The target is the ribosomal subunit interface protein from Borreliaceae.

Target sequence: MEPKIQTVNYSLNENEKNFILKKLEKFDTHIKKHIDNLKITIKKEHELFKLDAHIHFNWGKIIHIREDGKILLNLIDSAIARLYKTATKEKEKKNNK

Starting antibody Fv, with heavy (H:) and light (L:) chains each numbered sequentially: VH: QVQLVQSGAEVKKPGASVKVSCKAFGYTFTSYPMHWVRQAPGQGLEWVGWIDPDDGDTRYAQKFQGRVTMTRDTSISTAYMELSRLRSDDTAVYYCARPGTSKDKYTVSWGQGTMVTVSS VL: DIQMTQSPSSVSASVGDRVTIACQASQYVDIQLNWYQQRPGKAPQLLIYAASYLASGVPSRFSGSGSGTDFTLTINSLQPEDFATYYCQQMNVPPLTFGGGTKLEIK

Folding the sequences together gives this model.
Amino acid sequence: MEPKIQTVNYSLNENEKNFILKKLEKFDTHIKKHIDNLKITIKKEHELFKLDAHIHFNWGKIIHIREDGKILLNLIDSAIARLYKTATKEKEKKNNK
Amino acid sequence: QVQLVQSGAEVKKPGASVKVSCKAFGYTFTSYPMHWVRQAPGQGLEWVGWIDPDDGDTRYAQKFQGRVTMTRDTSISTAYMELSRLRSDDTAVYYCARPGTSKDKYTVSWGQGTMVTVSS
Amino acid sequence: DIQMTQSPSSVSASVGDRVTIACQASQYVDIQLNWYQQRPGKAPQLLIYAASYLASGVPSRFSGSGSGTDFTLTINSLQPEDFATYYCQQMNVPPLTFGGGTKLEIK
């Protein structure tokens, strides 16, 4: 999937951008097909990175994920793992009776 | 332009079934669940359920479980809602609706509604 | 199931007034709340999604707020076209229940 990536007080290099894209491509296809839009905002404040992910699901639900950390690649890894877990949980809620 | 076109009004007797259709135009039909919502005369909105047109998976409100069946035909971009063992309190306008998307700034698209009247 | 309670069930107001409509969920729904406007004889139209985001083409006099269980729709400076019935709907977990509606009438 292809997210909208926005940065504030920071510029992602190609390695960091590719790290995000590779992790998102590993999502199961049936999870990815239910994501209408994904926006990731990465902001640097002094020594701290803050990541916001805005997920719009194709059935009309919107979820926000917020994390922070001092090491950007570790933050990205943690945030995308949580994003995947959240998307899986929300798809289960969508289908669960 | 997104458009949902529903089948025409129906008059049914108690105990019968009705099948309402909703044909989708102007977007990828299999990419978005189709919701069904009804409204009895002078009353509020009531969620009936949805169908995911990609795999046909459905979710129904409990009060309709066992009486409603939602299906789709992806070759003609059409969703269906069938309600069986009709009774007078099933008299309502039945709407199909597609949720808002990022492409349309989250505008929900509604069908024009299908009046179903259940009476002797 | 999550029950959605709207208040008031009806309100009379004049053009130019400010109106506030409340919606309460029986269980936590985060920000997963939509507001709809319905004019007589027409399908509903989305006004607000995710508690506070305006749908396309909705005038800025409409605003939404709240999270968790308590939500508010506010209409500033009512216009003649705003006299309609308003519904909230929770989007958190199916069944995606609606509130009972609030009828806004001209005084």
């Amino acid at each position: 999937m292809e997210p909208k990536i926005q940065t504030v007080n920071y510029s992602l290099n190609e390695n960091e951008k590719n790290f995000i894209l590779k992790k998102l491509e590993k999502f199961d296809t049936h999870i990815k097909k239910h994501i209408d839009n994904l926006k990731i905002t990465i902001k640097k404040e002094h020594e701290l990175f803050k990541l916001d992910a805005h997920i719009h699901f194709n059935w009309g639900k919107i979820i926000h994920i917020r994390e922070d950390g001092k090491i950007l690649l570790n933050l990205i890894d943690s945030a995308i793992a949580r994003l995947y877990k959240t998307a899986t949980k929300e798809k289960e809620k969508k289908n669960n009776k | 332009q997104v458009q949902l076109v529903q089948s025409g009004a129906e008059v049914k007797k108690p105990g019968a079934s009705v099948k309402v259709s909703c044909k989708a135009f102007g977007y990828t039909f299999t990419s978005y669940p189709m919701h069904w919502v009804r409204q009895a005369p002078g009353q509020g909105l009531e969620w009936v359920g949805w169908i995911d047109p990609d795999d046909g998976d459905t979710r129904y409100a409990q009060k309709f479980q066992g009486r409603v069946t939602m299906t789709r035909d992806t070759s003609i971009s059409t969703a269906y809602m069938e309600l069986s063992r009709l009774r007078s309190d099933d008299t309502a306008v039945y709407y199909c609706a597609r949720p808002g998307t990022s492409k349309d700034k989250y505008t929900v698209s509604w069908g024009q509604g299908t009046m179903v009247t259940v009476s002797s | 199931d999550i029950q959605m309670t709207q208040s008031p069930s009806s309100v009379s107001a004049s053009v130019g007034d400010r109106v506030t409509i409340a919606c309460q969920a029986s269980q936590y729904v985060d920000i997963q709340l939509n507001w709809y406007q319905q004019r007589p004889g027409k399908a509903p139209q989305l006004l607000i999604y995710a508690a506070s985001y305006l749908a396309s083409g909705v005038p800025s006099r409409f605003s939404g707020s709240g999270s968790g269980t308590d939500f508010t729709l506010t209409i500033n400076s009512l216009q003649p076209e705003d006299f309609a019935t308003y519904y909230c709907q929770q989007m958190n977990v199916p069944p995606l229940t609606f509130g009972g509606g609030t009828k806004l009438e001209i005084k």

All structures and binding outcomes described here are computed predictions, with no experimental measurement behind them.

## Variant 1

The L:p.Asn92Thr replacement is predicted to reduce affinity relative to the starting design, which remains the reference. In CDR-L3, L:Asn92 hydrogen-bonds to target Lys61 through both backbone and side chain, whereas the variant has no reliable binding pose. Threonine is shorter and branches close to the backbone, so it may be unable to reproduce that geometry.

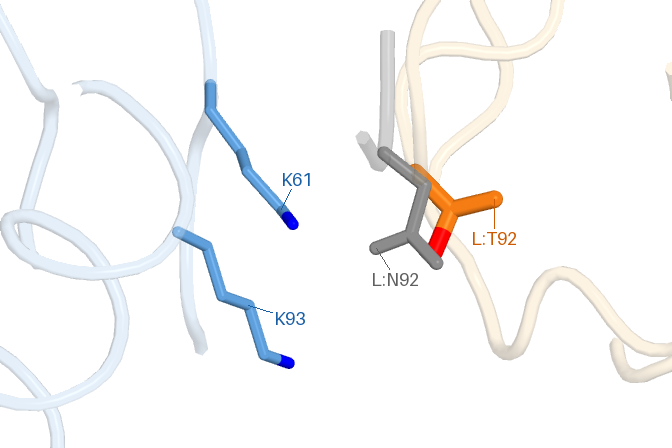
L:p.Asn92Thr is shown with the old side chain in gray, the new one in orange, and target Lys61 and Lys93 in blue. These views use one predicted model apiece and draw its polar contacts as dashes; the text goes by what most predictions agree on, which may be fewer bonds.

## Variant 2

The variant combining H:p.Tyr106Gln and L:p.Asn92Asp is expected to keep roughly the affinity of the reference and is not carried forward. In CDR-H3, H:Gln106 trades tyrosine's packing against target His56 for a hydrogen bond. L:Asp92 keeps the backbone bond to target Lys61 and forms salt bridges with Lys61 and Lys93. It also lies near target Glu90, where repulsion may offset the gain.

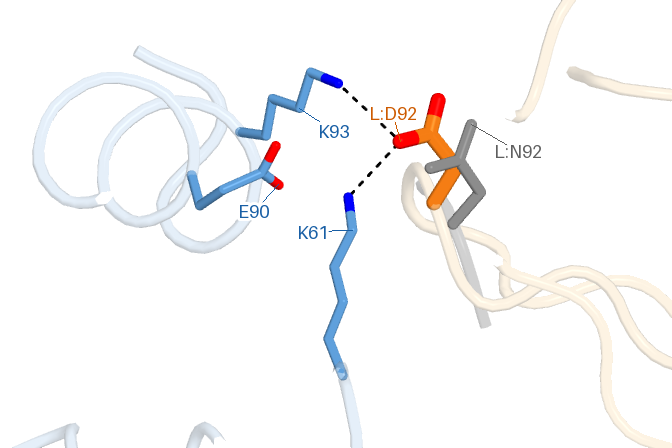
L:p.Asn92Asp is shown with target Lys61, Glu90 and Lys93.

## Variant 3

Taken on its own, H:p.Asp54Thr appears to be about binding-neutral in the prediction, and the reference stands. The salt bridge from this CDR-H2 position to target Lys33 gives way to a marginal contact, suggesting that this ion pair contributes little.

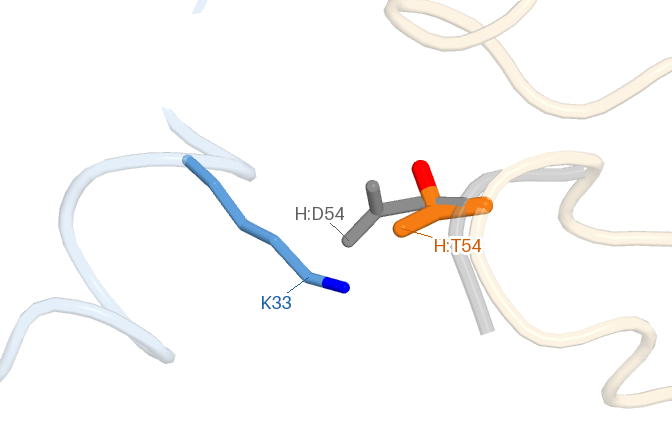
H:p.Asp54Thr is shown with target Lys33.

## Variant 4

For the binder carrying H:p.Trp50Gln, modelled association is strongly disfavored relative to the reference. H:Trp50 in CDR-H2 rests against target Trp59 and Lys94, and with glutamine the binder cannot be placed with confidence. A small polar amide probably cannot replace the broad indole surface presented to an aromatic ring and a lysine's hydrocarbon stem.

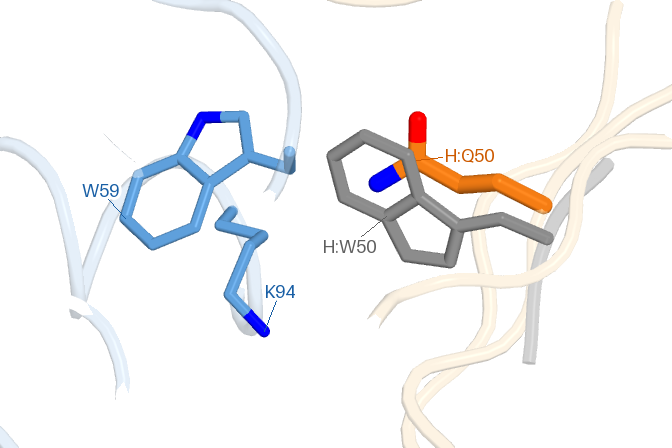
H:p.Trp50Gln is shown with target Trp59 and Lys94.

## Variant 5

The variant with H:p.Gly100Ile, H:p.Tyr106Gly and L:p.Pro94Met shows greatly reduced predicted binding and has no dependable pose. In the reference, H:Gly100 has no persistent target contact, H:Tyr106 lies against target His56, and L:Pro94 grazes target Lys93 and Lys94. Lost packing or new bulk in CDR-H3 could be responsible, but the individual effects cannot be separated.

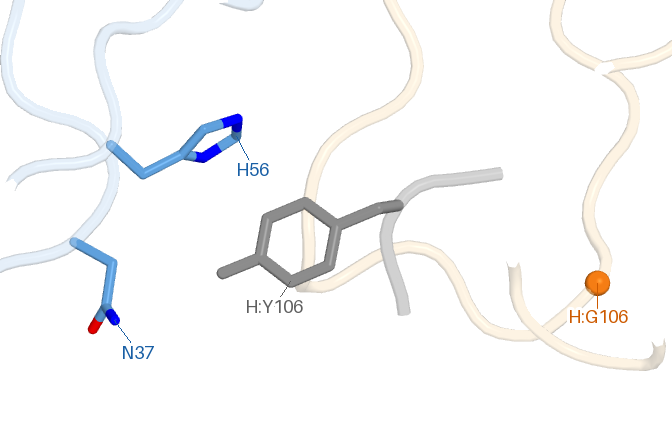
H:p.Tyr106Gly is shown with target Asn37 and His56, with the variant superimposed on the reference pose.

## Variant 6

Together, H:p.Ser102Lys, L:p.Ala50Val and L:p.Asn92Pro sharply weaken computed binding. In the reference, H:Ser102 hydrogen-bonds to target Asp36 and contacts Asn37, while L:Ala50 in CDR-L2 meets target Ile62. The variant's contacts are uncertain. Proline restricts the backbone and lacks an amide hydrogen, so it may disrupt the bonds to target Lys61, although either of the other, bulkier side chains could also interfere.

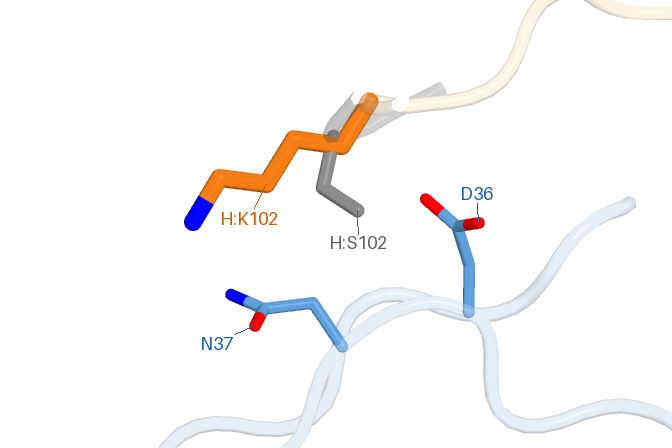
H:p.Ser102Lys is shown with target Asp36 and Asn37.

## Variant 7

The H:p.Tyr32Ser, H:p.Asp55Trp and H:p.Thr58Ser replacements are predicted to reduce affinity substantially, and no convincing complex emerges. H:Tyr32 in CDR-H1 originally hydrogen-bonds to target Asp36 and packs against Asp36 and Asn58. H:Asp55 and H:Thr58 only brush target Lys33 and Lys97, respectively. Losing the tyrosine is a plausible cause, though the added tryptophan may matter too.

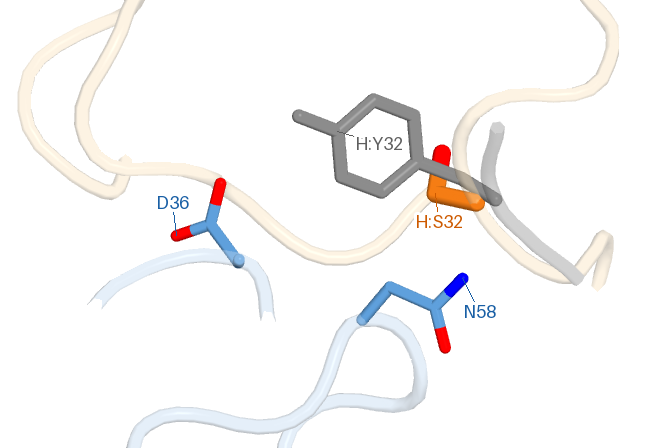
H:p.Tyr32Ser is shown with target Asp36 and Asn58.

## Variant 8

The variant combining H:p.Trp50Asp and H:p.Pro99Tyr is expected to lose affinity. Both original residues pack against target Trp59, with H:Trp50 also reaching Lys94, and the variant's pose is unresolved. As in variant 4, a smaller polar group replaces the indole, while the tyrosine may crowd the space around target Trp59.

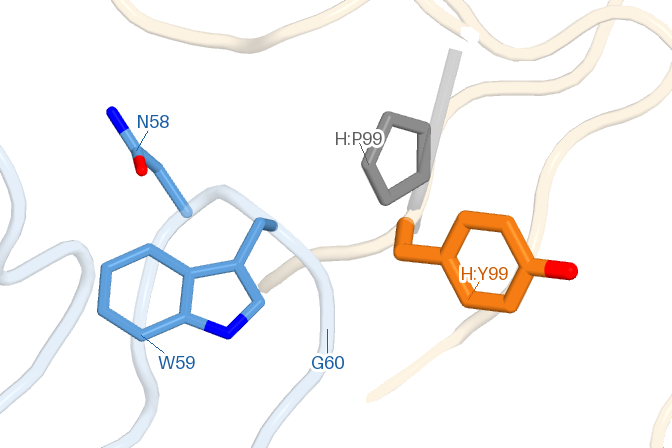
H:p.Pro99Tyr is shown with target Asn58, Trp59 and Gly60.

## Variant 9

Taken together, H:p.Asp52Glu and H:p.Thr101Pro appear about binding-neutral in the model and are not retained. H:Glu52 preserves the salt bridge to target Lys94, and H:Pro101, like threonine, only skims target Asp36. Elsewhere, H:Ser102 loses its backbone bond to target Asp36 and its packing against Asn37, while H:Tyr106 gains contact with target Ile62. These shifts may roughly cancel.

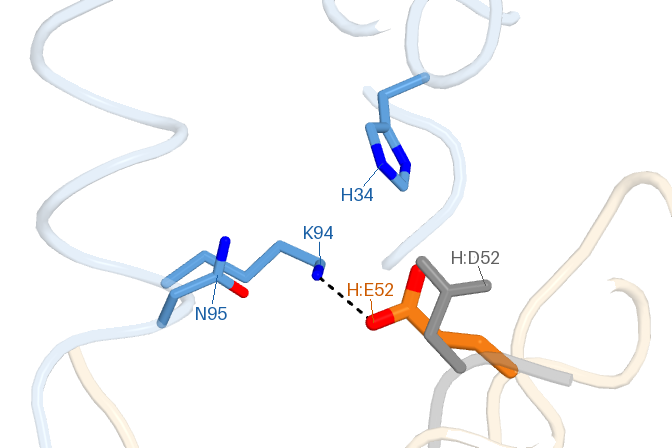
H:p.Asp52Glu is shown with target His34, Lys94 and Asn95.

## Variant 10

For the binder carrying H:p.His35Trp and H:p.Thr101Tyr, predicted association is strongly disfavored relative to the reference. H:His35 and H:Thr101 make only glancing contact with target Trp59 and Asp36, respectively, and the variant has no well-defined pose. Light contact need not mean spare room, and either large ring may fail to fit.

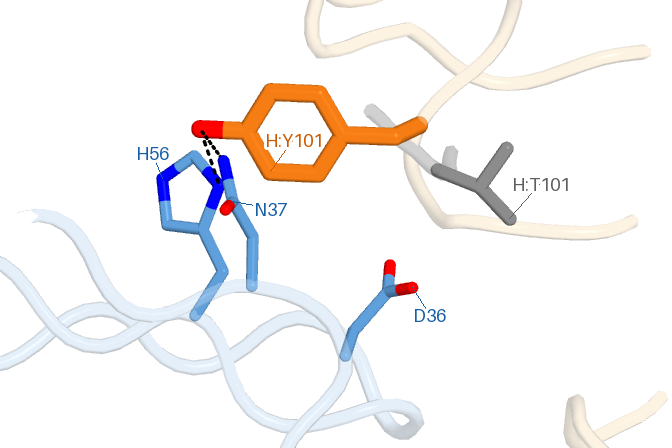
H:p.Thr101Tyr is shown with target Asp36, Asn37 and His56.

## Variant 11

The H:p.Ser31Gln variant shows essentially unchanged predicted binding, so serine stays. Either residue at this CDR-H1 position hydrogen-bonds to target Asn58 through its backbone, which probably explains why the side chain matters little.

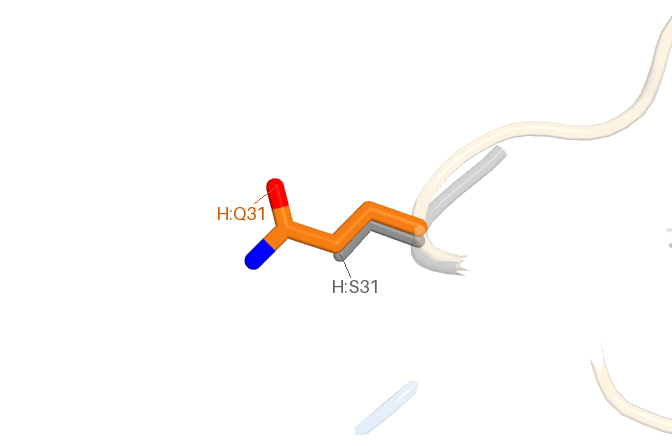
H:p.Ser31Gln is shown with no target residue near enough to be drawn.

## Variant 12

Together, H:p.Tyr32Arg, H:p.Pro99Leu and L:p.Pro94Asp greatly weaken modelled binding and leave the pose uncertain. H:Tyr32 originally contacts target Asp36 and Asn58, H:Pro99 meets target Trp59, and L:Pro94 is peripheral. Any attraction between arginine and target Asp36 seems insufficient to make up for altered packing or the removal of loop-stiffening prolines.

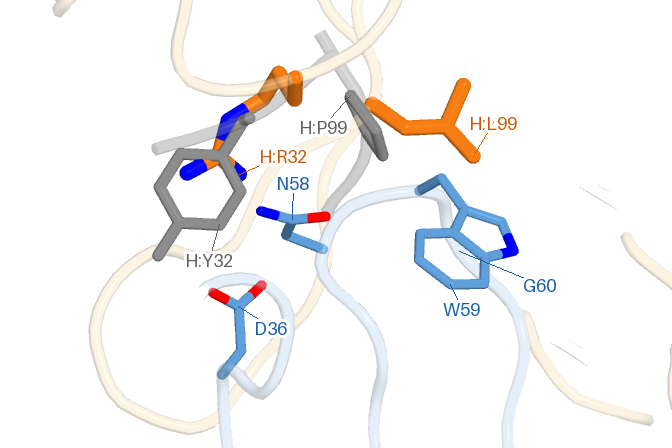
H:p.Tyr32Arg and H:p.Pro99Leu are shown with target Asp36, Asn58, Trp59 and Gly60.

## Variant 13

The H:p.Arg59Gln and L:p.Pro94Gly replacements markedly reduce predicted affinity. H:Arg59 in CDR-H2 hydrogen-bonds to the backbone of target Lys94 and Asn96 and lies against Lys97, whereas the variant yields no trustworthy contacts. Glutamine may be too short to reach this C-terminal segment. Although L:Pro94 scarcely contacts the target, glycine there may also loosen CDR-L3.

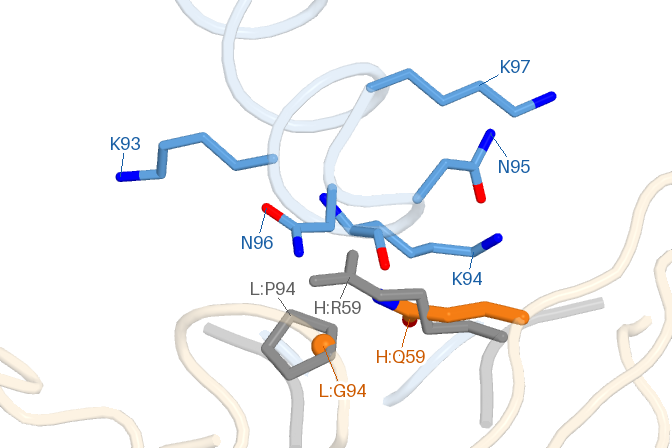
H:p.Arg59Gln and L:p.Pro94Gly are shown with target Lys93, Lys94, Asn95, Asn96 and Lys97.

## Variant 14

The variant combining H:p.Tyr106Gln, L:p.Asn92Asp and L:p.Val93Asp is expected to gain affinity and becomes the reference. H:Gln106 again hydrogen-bonds to target His56, and L:Asp92 keeps its backbone bond while forming salt bridges with target Lys61 and Lys93, here without a close approach to Glu90. L:Asp93 packs against target Lys93, which valine only grazes.

L:p.Val93Asp is the sole difference from variant 2, so it appears to supply the gain in this background. Closer packing and additional negative charge beside the target's lysines are plausible reasons.

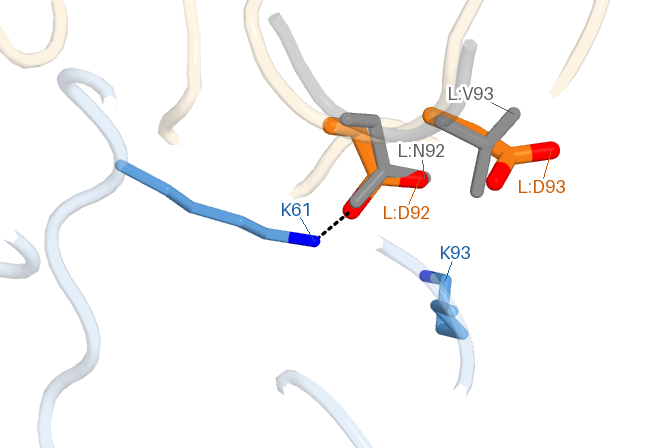
L:p.Asn92Asp and L:p.Val93Asp are shown with target Lys61 and Lys93.

## Variant 15

Taken together, H:p.Thr101Pro, H:p.Gln106Val and L:p.Met91Ser appear to disfavor binding strongly in the prediction, and no reliable pose results. Valine cannot make the side-chain hydrogen bond to target His56, and serine probably cannot match the packing of L:Met91 against target Gly60. Proline at the lightly contacting H:Thr101 position is tolerated in variant 9, which points toward the other replacements without isolating either.

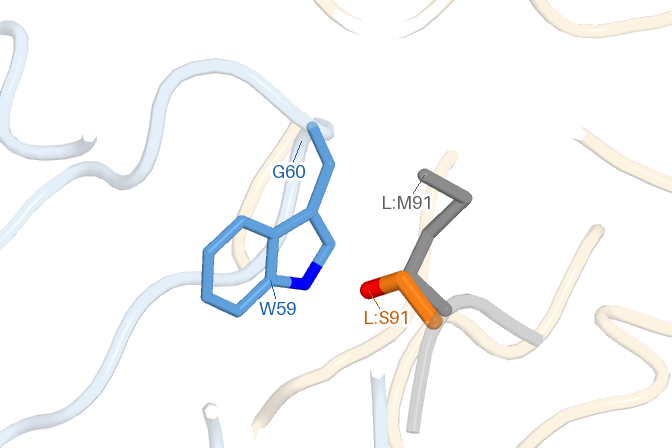
L:p.Met91Ser is shown with target Trp59 and Gly60.

## Variant 16

For the binder carrying H:p.Ser102Gly, computed association is strongly favored over the reference, which it replaces. H:Ser102 bonds to target Asp36 through its backbone and packs against Asn37, whereas glycine makes no lasting contact. Neighboring H:Thr101 takes over, packing against target Asn37 and hydrogen-bonding to Asp36 through both backbone and side chain. Glycine's conformational freedom probably lets CDR-H3 settle into a better fit.

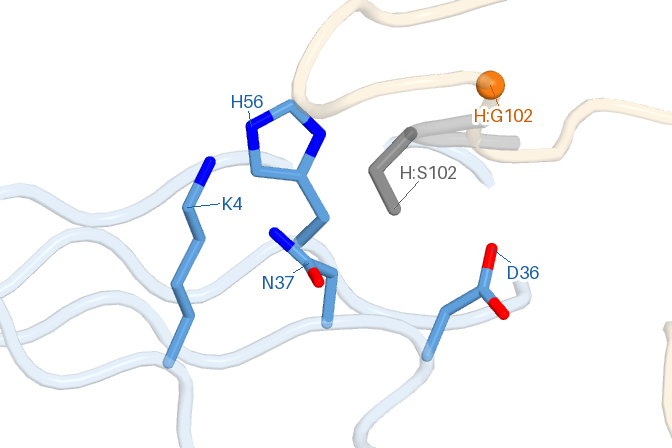
H:p.Ser102Gly is shown with target Lys4, Asp36, Asn37 and His56.

## Variant 17

The variant with H:p.Pro33Tyr and H:p.Thr101Leu shows improved predicted binding and becomes the reference. H:Tyr33 in CDR-H1 retains proline's packing against target Asn58 and Trp59 and extends it to His34 and Lys94. It also hydrogen-bonds to target Lys94 and forms a backbone-to-backbone bond with Asn58. H:Leu101 loses threonine's side-chain bond to target Asp36 but keeps the backbone bond and the packing against Asn37 and His56.

Elsewhere, H:Asp55 gains a salt bridge to target Lys33, while H:Asp52 loses its bridge to target Lys94. H:Tyr32 no longer packs against target Asn58, and H:Asp104 loses a hydrogen bond to target Asn37. The new tyrosine's broader contact may outweigh these losses, but neither replacement is tested alone.

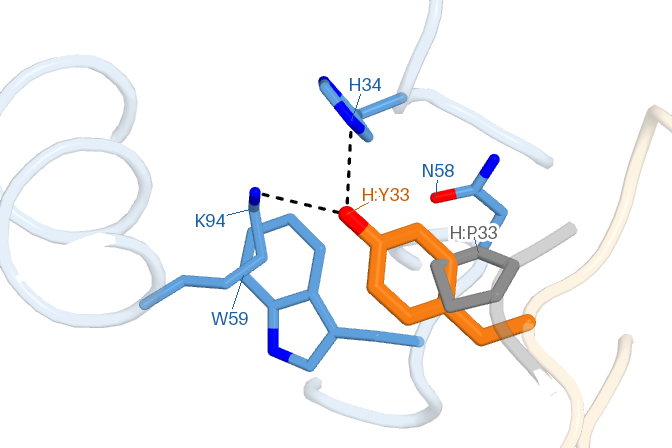
H:p.Pro33Tyr is shown with target His34, Asn58, Trp59 and Lys94.

## Final design

Variant 17 is the best design overall, with a confidently modelled interface and predicted binding far better than that of the starting design. It carries H:p.Pro33Tyr, H:p.Thr101Leu, H:p.Ser102Gly, H:p.Tyr106Gln, L:p.Asn92Asp and L:p.Val93Asp.

Final sequence: VH: QVQLVQSGAEVKKPGASVKVSCKAFGYTFTSYYMHWVRQAPGQGLEWVGWIDPDDGDTRYAQKFQGRVTMTRDTSISTAYMELSRLRSDDTAVYYCARPGLGKDKQTVSWGQGTMVTVSS VL: DIQMTQSPSSVSASVGDRVTIACQASQYVDIQLNWYQQRPGKAPQLLIYAASYLASGVPSRFSGSGSGTDFTLTINSLQPEDFATYYCQQMDDPPLTFGGGTKLEIK

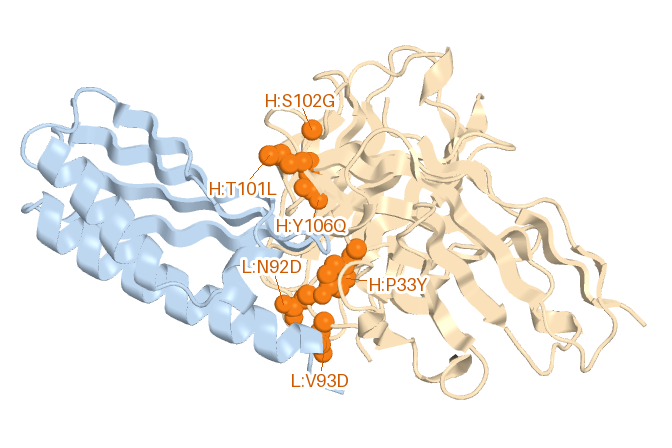
The final complex is shown with the target in pale blue, the binder in pale orange, and side chains that differ from the start as orange spheres.

## What the predictions favor

The predictions favor aromatic and nonpolar packing around target Asn58, Trp59 and Gly60, supplied by H:Tyr33, H:Trp50, H:Pro99 and L:Met91. Of these, only H:Trp50 is supported by a single replacement. On the adjoining strands, H:Gln106 and L:Tyr49 meet target His56 and Ile62, and L:Gln32 bonds to the backbone of target Ile62. Near target Asp36, the favored arrangement combines the hydrogen-bonding H:Tyr32 with a flexible H:Gly102, which appears to let the backbone of the preceding residue engage.

Acidic side chains suit the surrounding lysines. L:Asp92 and L:Asp93 are favored near target Lys61 and Lys93, although L:Asp92 again lies close to target Glu90 in the final model. H:Asp104 pairs with target Lys4, and H:Asp52, H:Asp54 and H:Asp55 pair with target Lys33, though the H:Asp54 bridge appears dispensable in the starting design. A long hydrogen-bond donor, H:Arg59, holds the target's C-terminal backbone.

The predictions disfavor smaller polar residues in place of H:Trp50 and threonine at L:92. On the less direct evidence of combined replacements, they also argue against removing H:Tyr32, H:Arg59, H:Pro99, L:Met91 or L:Pro94, placing glycine or valine at H:106 or proline at L:92, and introducing large rings at H:35 and H:101 together.